User: Which surface of the target, a bacterial DUF4359 domain-containing protein, does this 91-residue minibinder cover?
Target sequence: MESSWLPPRFSLGKMSFLATFGATSFACLGAAMAITNPTPAAYSRYATHQLTQYAQSNICAEAPTAFGLKEECRSLLKSNQPEIQSFIMSHTDRRNFFFFSVYTTDLAIASFLPSYQLQTIGLFQGFYVVRMEQ
Starting binder: DIIIAIQLILFIITYLIIQYLIKQKKQQKKQNGQDEDEDEFELLIDAFSDDYYYNDDDFYEEDPNARLRRFLIHIIAILLIINALIGLIFA

Modelled complex:
């Protein structure tokens, strides 16, 4: 074959390598997403940490340091983390989409307090809150 | 040729990050006194499937090794997405 019927920029060999590398990357990405799809237990630990960090920063930080009230508040949060985690687990609905998961958590603590509904996406071992409604 | 070289460089970076994750998981198991003869593929799966972890010393502090592992997994995902997009656009 003395002449090419294709533009010289994209030979059949080069197109094969491009397609192979692209397909391999896509397959690896799919497998990685499925393997790193977080569990409900992982979400409960994440949510407990976020809630207790929020409480420490906004409730305990406002407590007076006199008579150890600030430290008492922090100690109460730390000692009750398992109960907070159990509450979150019981009030969370998980929707598994195989490559990622969506967690819906209802924070309705008491009738006289504002209630919140949080939607969190879990993928790549990470959690990302995408919506917070009252 | 330039496009193929870019794809190859991205794969090399991804491979190096994966080797680092395997090495870190191997050292973690060695320090825990576990069996050291596991296949590198099993070590990789273990590193990727590891759960979210928080240090009991300070209930607000995340384990630095777990944070680093999660960051590297995100970097791997980004590199794979870029490679797949390059292949899709130029294939």

Reply: It covers a largely hydrophobic helical stretch from target Lys14 to Thr36, a more polar helical face around target His49, and the region around target Phe124. All structures and outcomes here are computed, not measured. Each round makes substitutions in the parent, the best binder so far.

User: What happens with Ile73Val and Ala91Glu?

Reply: The variant ranks far worse, with no reliable pose. Binder Ile73, in helix 3, rests against target Thr36 and Phe124, while terminal Ala91 only grazes target Met15. The shorter valine may underfill its site, but the added charge could also matter.

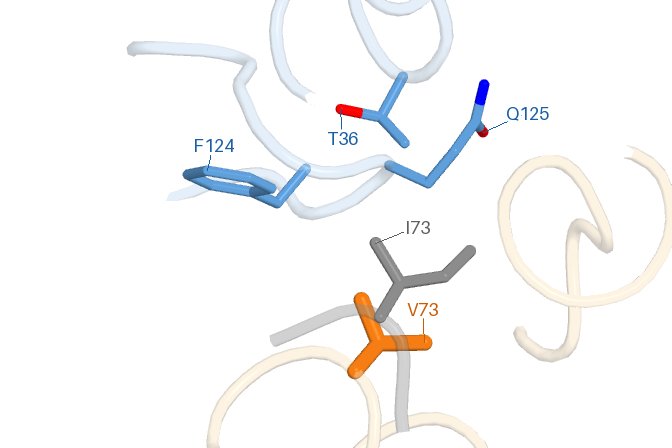
Ile73Val near target Thr36, Phe124 and Gln125, with the old side chain gray, the new one orange and target residues blue. In every panel, a dashed line is a polar contact in that particular model; some don't hold up in repeat predictions, and the text doesn't count them.

User: And Phe11His, Phe48Gln, Tyr60Trp and Leu80Lys?

Reply: These rank far worse, and the binder cannot be placed with confidence. In the parent, Phe11 meets target Thr24 and Ser25, Phe48 covers target Ala32, Ile35 and Thr36, and Leu80 touches target Ser25, Cys28 and Leu29. Making these helix positions polar probably costs hydrophobic packing. Tryptophan also adds bulk where loop residue Tyr60 meets target Thr52.

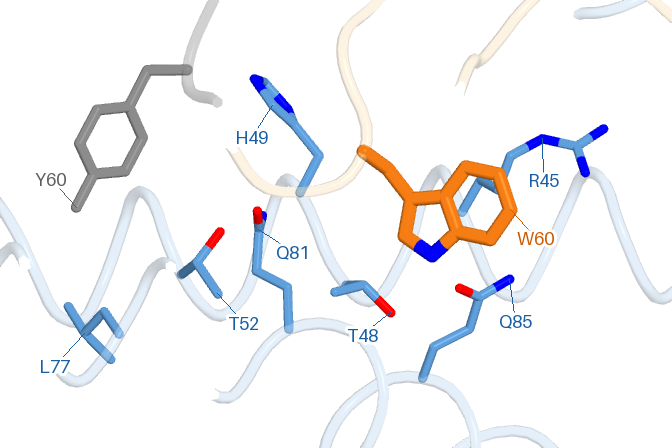
Tyr60Trp overlaid on the parent's pose, near target His49, Thr52 and Leu77.

User: How about Tyr52Phe, Tyr54Phe, Phe59Met and Leu80Asp?

Reply: Again the result ranks far worse, without a dependable pose. The binder's loop loses hydroxyls beside target Tyr46 and His49, and a ring beside target Gln81. Burying a charge at binder position 80 is a suspect shared with the previous round, though neither isolates it.

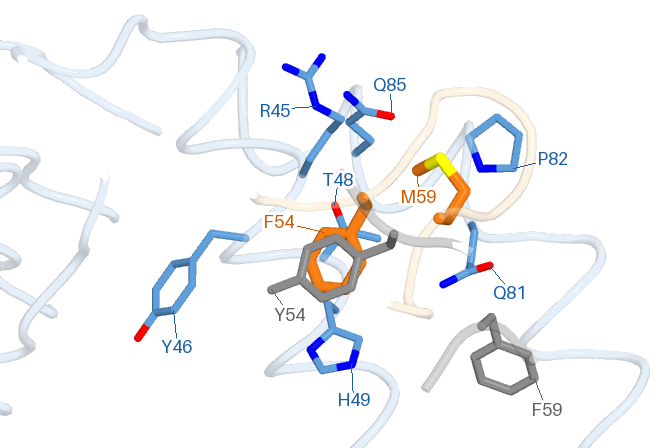
Phe59Met and Tyr54Phe overlaid on the parent's pose, near target Tyr46, His49 and Gln81.

User: What do Ser49Arg, Arg70Asn, Ile81Leu and Ala84Asp do?

Reply: Together they rank worse. Binder Arg49 gains contact with target Ile35, and Asp84 hydrogen-bonds to target Ser25 and the Phe26 backbone. However, binder Asn70 and Leu81 only brush target Gln125 and Leu29, where their predecessors sit snugly. The new bonds may not repay looser packing and a carboxylate stripped of water.

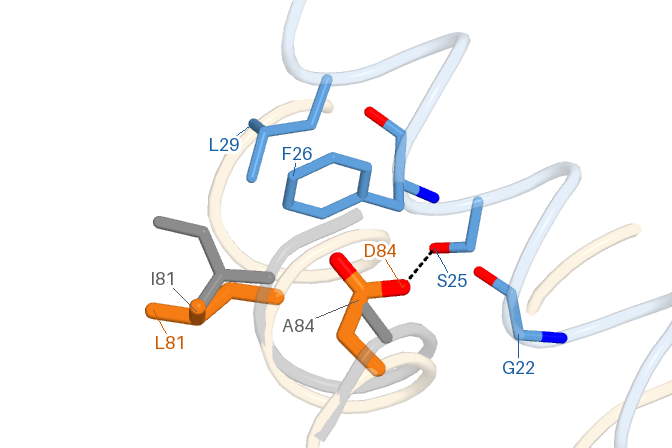
Ala84Asp and Ile81Leu near target Ser25, Phe26 and Leu29.

User: What about Asp1Leu, Phe11Tyr, Ala47Ser and Arg70Phe?

Reply: This set ranks worse and yields no trustworthy pose. Leucine cannot keep binder Asp1's salt bridge to target Lys14, and tyrosine adds a hydroxyl near target Ser25. Binder positions 47 and 70 both change beside target Gln125, so the cause stays open.

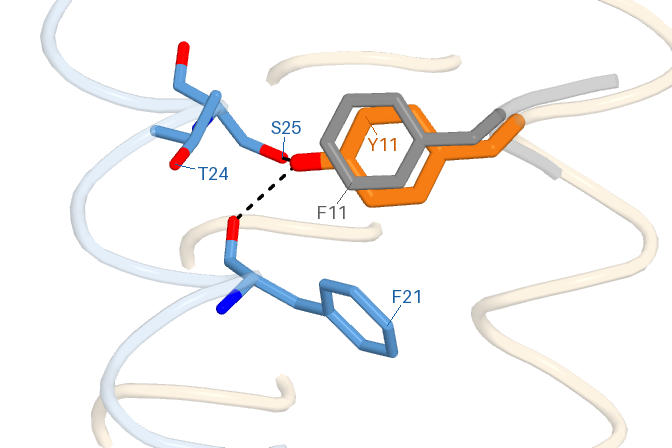
Phe11Tyr near target Phe21, Thr24 and Ser25.

User: How do Ala84Ile and Gly87Ser fare?

Reply: They rank better and enter the parent. In helix 3, Ala84 touches target Phe26, whereas the larger Ile84 also reaches target Ser25. Gly87 only skims target Leu18 and Gly22, but serine hydrogen-bonds to their backbone. Either gain could outweigh the lost contacts of binder Ile4 with target Leu18 and binder Phe48's backbone with target Gln125.

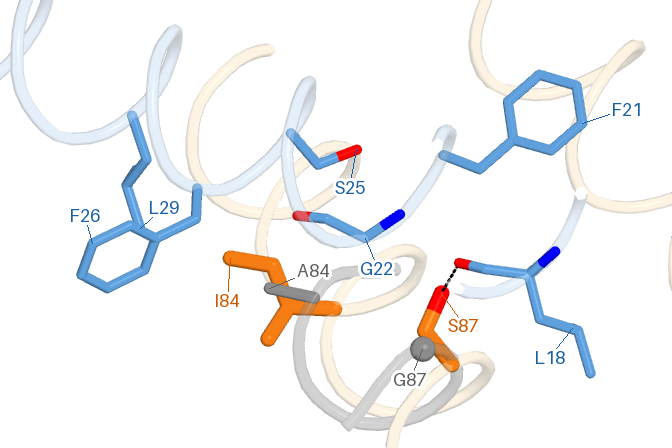
Ala84Ile and Gly87Ser near target Leu18, Gly22, Ser25 and Phe26.

User: What comes of Tyr60Phe with Ile73Asn?

Reply: The pair ranks far worse, leaving the pose uncertain. Binder Tyr60 lies against target Thr52, Gln53 and Gln56, and phenylalanine lacks a hydroxyl for these polar surroundings. Asparagine meanwhile brings an amide to the nonpolar contact with target Phe124. Either could hurt.

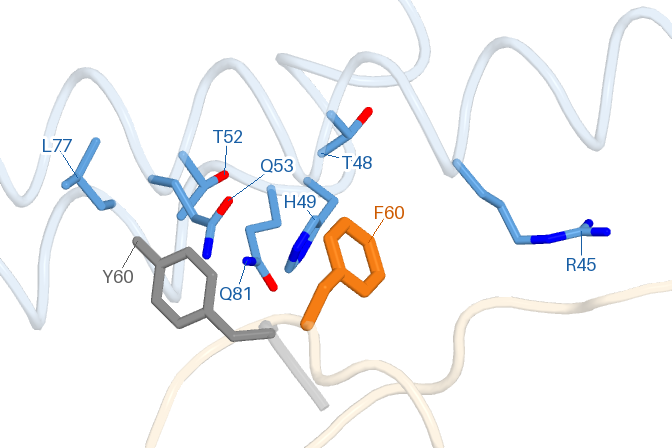
Tyr60Phe near target His49, Thr52 and Gln53.

User: And Tyr60Gln with Asn83Gln?

Reply: That ranks far worse too. Binder Gln83 hydrogen-bonds to target Ser25, which asparagine hardly reaches. But Gln60 keeps no lasting contact, giving up tyrosine's packing and its backbone bond to target His49, and binder Phe11 slips off target Thr24 and Ser25. Polarity alone seems a poor replacement for the ring.

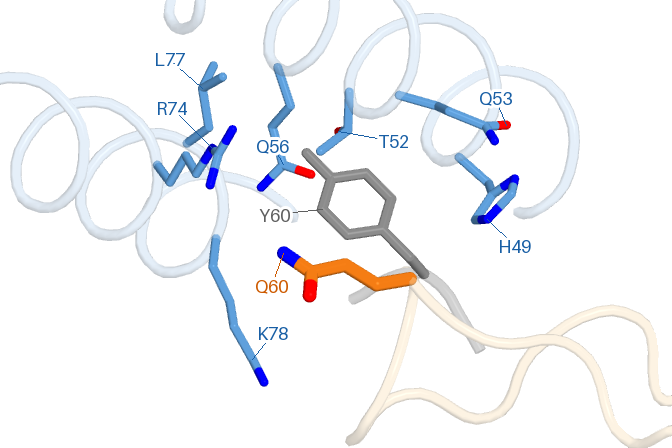
Tyr60Gln near target His49, Thr52, Gln53 and Gln56.

User: What if Gln7Tyr accompanies Tyr60Phe?

Reply: The design ranks far worse, with no convincing placement. Binder Gln7, in helix 1, leans on target Phe21, where tyrosine may be too bulky. Still, every variant replacing binder Tyr60 has fallen sharply, suggesting that both its shape and hydroxyl matter, although it never changes alone.

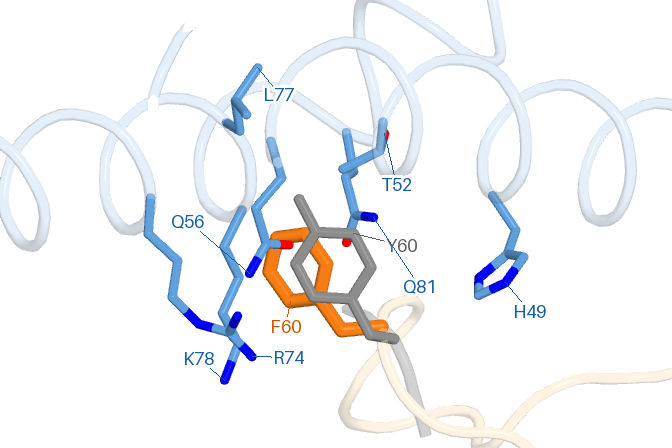
Tyr60Phe near target His49, Thr52 and Gln56.

User: How do Phe48Leu and Leu88Ile compare?

Reply: This variant ranks better and becomes the parent. In helix 2, Leu48 gives up target Ala32 but keeps target Ile35 and Thr36, and its backbone regains the bond to target Gln125. Binder Ile4 returns to target Leu18. A smaller hydrophobic residue may seat the helix better, though binder position 88, without lasting target contact either way, could contribute indirectly.

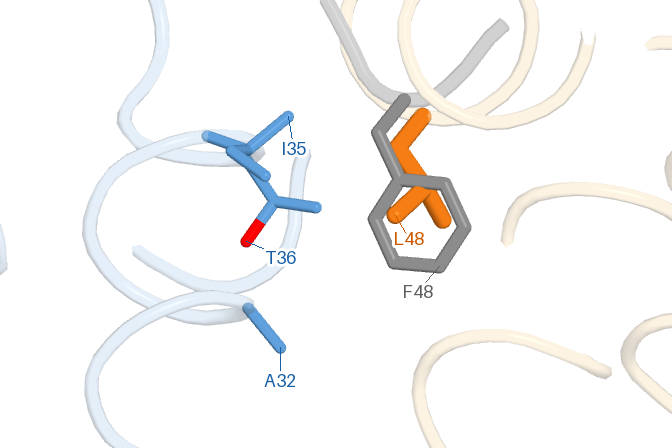
Phe48Leu near target Ala32, Ile35 and Thr36.

User: What about Phe11Tyr with His74Glu?

Reply: It ranks worse. Binder Tyr11 still touches target Phe21 and Thr24 and adds hydrogen bonds to target Ser25 and the nearby backbone. In helix 3, Glu74 retains histidine's bond to target Tyr128 but loses its contact with target Phe124. That loss, or the cost of burying polar groups, may outweigh the new bonds.

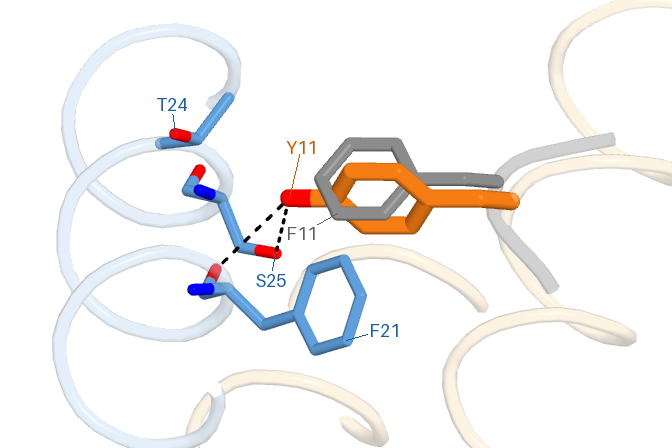
Phe11Tyr near target Phe21, Thr24 and Ser25.

User: And Tyr53Leu with Tyr54Glu?

Reply: These loop substitutions rank worse. Binder position 53 shifts from target Gln125 to target Arg45 and His49. Binder Tyr54 spreads across target Arg45, Tyr46 and His49, while glutamate holds none of them. A broad ring seems to suit this surface better than a charge, despite the nearby arginine.

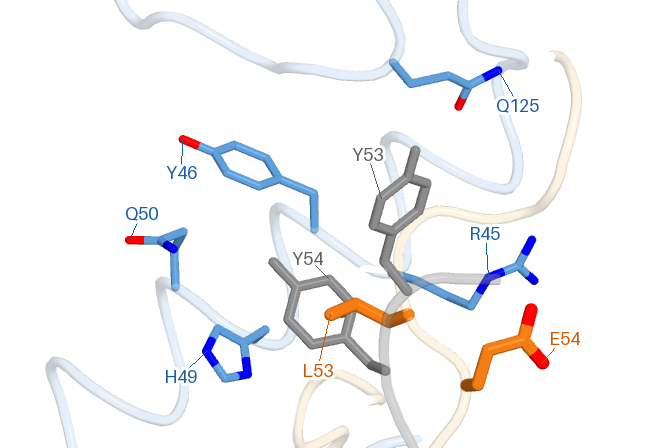
Tyr53Leu and Tyr54Glu near target Arg45, Tyr46, His49 and Gln125.

User: What is the effect of Ile3Leu and Tyr53His?

Reply: The binder ranks worse. Leu3, early in helix 1, loses isoleucine's faint contact with target Lys14 and Leu18, and His53 lets go of target Gln125. Both replacements of binder Tyr53 give up that contact, hinting that tyrosine's reach is useful.

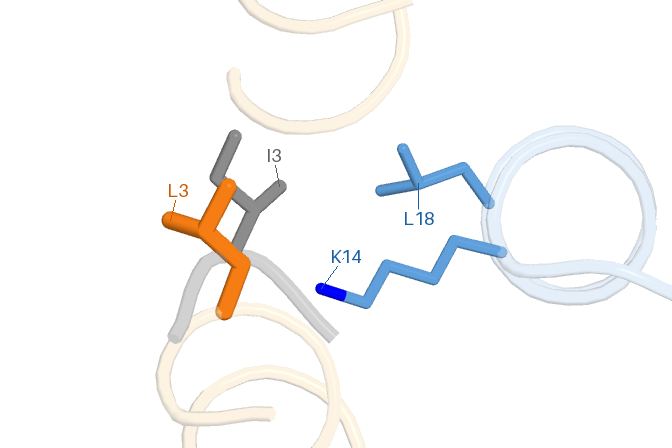
Ile3Leu near target Lys14 and Leu18.

User: How does Ile3Val do with Ile86Ser?

Reply: The combination ranks worse. Binder Val3 still grazes target Leu18 but no longer Lys14, and Ser86, in helix 3, loses isoleucine's light touch on target Leu18. Binder Ile4 also leaves that leucine, and Tyr60 loses a bond to the target Arg74 backbone. Thinner hydrophobic cover may contribute.

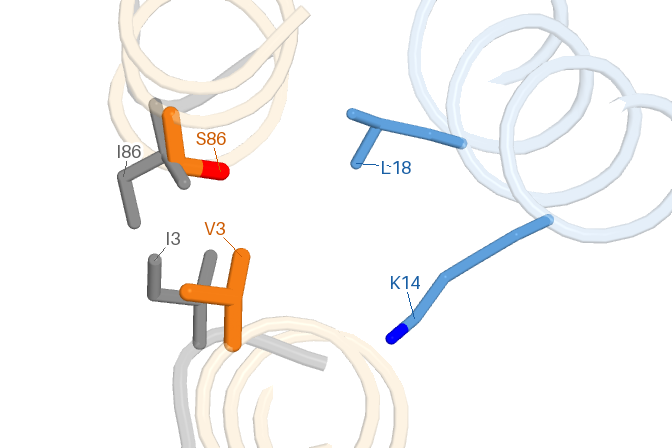
Ile3Val and Ile86Ser near target Lys14 and Leu18.

User: What about Ile4Thr, Ile45Tyr, Ala47Val and Glu61His?

Reply: The set ranks better and is carried forward. Binder Thr4 trades target Phe17 and Leu18 for Phe21, Tyr45 keeps the contact with target Ile35, and His61 newly brushes target His49. Binder Val47 gains a backbone bond to target Gln125, which binder Tyr53 and Arg69 now also hydrogen-bond, while Tyr53 reaches target Phe127. This richer network may explain the gain, but no single substitution can take credit.

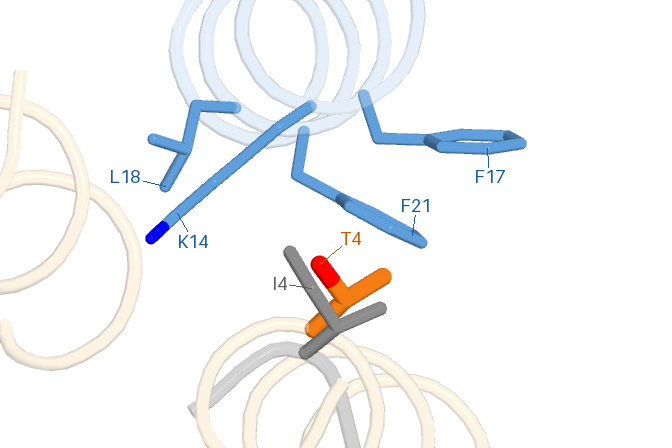
Ile4Thr near target Phe17, Leu18 and Phe21.

User: And Ile3Val with Lys23Glu?

Reply: They rank worse. Binder position 3 just brushes target Leu18 before and after, and position 23, also in helix 1, has no stable target contact. The contacts do not explain the drop.

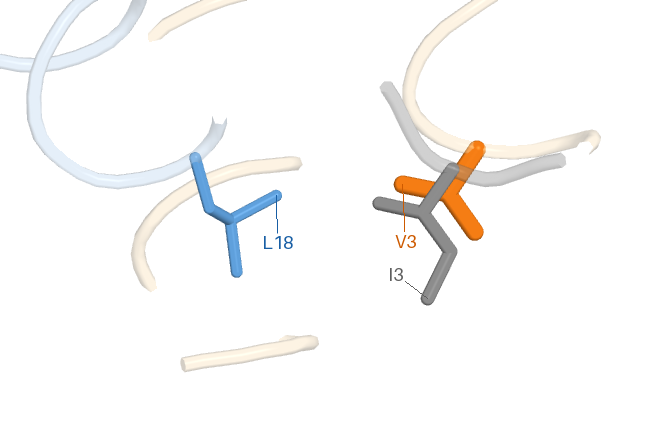
Ile3Val near target Leu18.

User: What do Thr14Ile and Gln31Glu change?

Reply: The ranking is about level, so the parent stays. Neither helix 1 position holds the target before or after, which fits, although binder Thr4 loses contact with target Phe21.

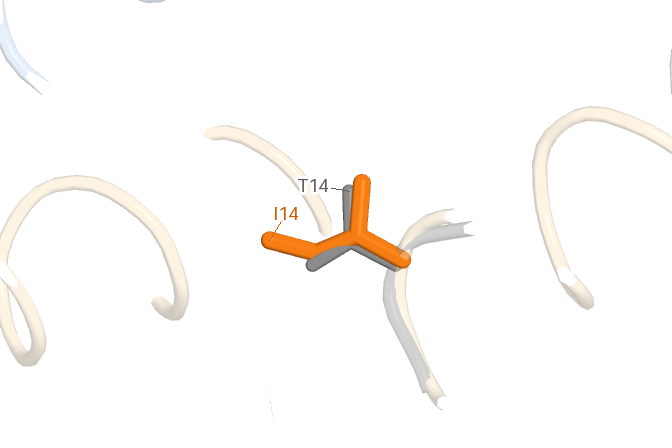
Thr14Ile, with no target residue close enough to be drawn.

User: Which design is best overall?

Reply: The one carrying Ile4Thr, Ile45Tyr, Ala47Val, Phe48Leu, Glu61His, Ala84Ile, Gly87Ser and Leu88Ile. It ranks far better than the start, with a confidently predicted interface.
Final binder: DIITAIQLILFIITYLIIQYLIKQKKQQKKQNGQDEDEDEFELLYDVLSDDYYYNDDDFYHEDPNARLRRFLIHIIAILLIINILISIIFA

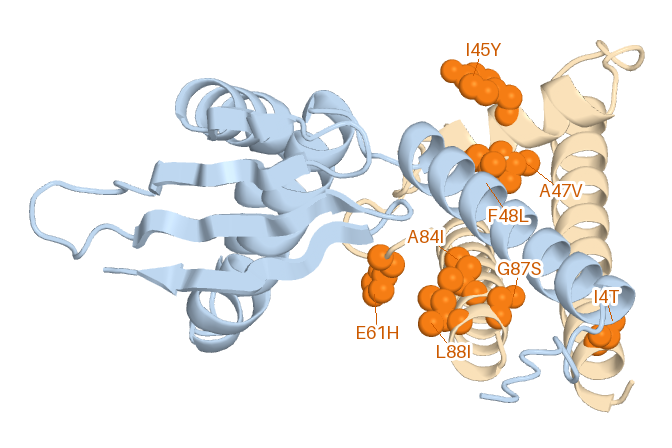
The final complex, with the target pale blue, the binder pale orange and side chains that differ from the start as orange spheres.

User: What does this target want from a binder?

Reply: The predictions favor hydrophobic cover over the target's Phe21 to Thr36 stretch and Phe124, supplied by binder Leu8, Phe11, Leu48, Ile73, Leu80, Ile81 and Ile84. On the more polar surfaces they favor tyrosines: binder Tyr53 by target Gln125 and Phe127, Tyr54 across target Arg45 to His49, and Tyr60 by target Thr52 and Gln56.

Polar partners complete the modelled interface. Binder Asp1 and Asp51 pair with target Lys14 and Arg45, binder Ser87 bonds to the target's helix backbone, binder His74 bonds to target Tyr128 while touching Phe124, and several hydrogen bonds converge on target Gln125.

Since substitutions always come in groups, individual effects remain inferences. The predictions argue against replacing the binder's Tyr53, Tyr54 or Tyr60, shrinking Ile73 or making it polar, putting charge at positions 80 or 84, and giving up close packing for extra hydrogen bonds.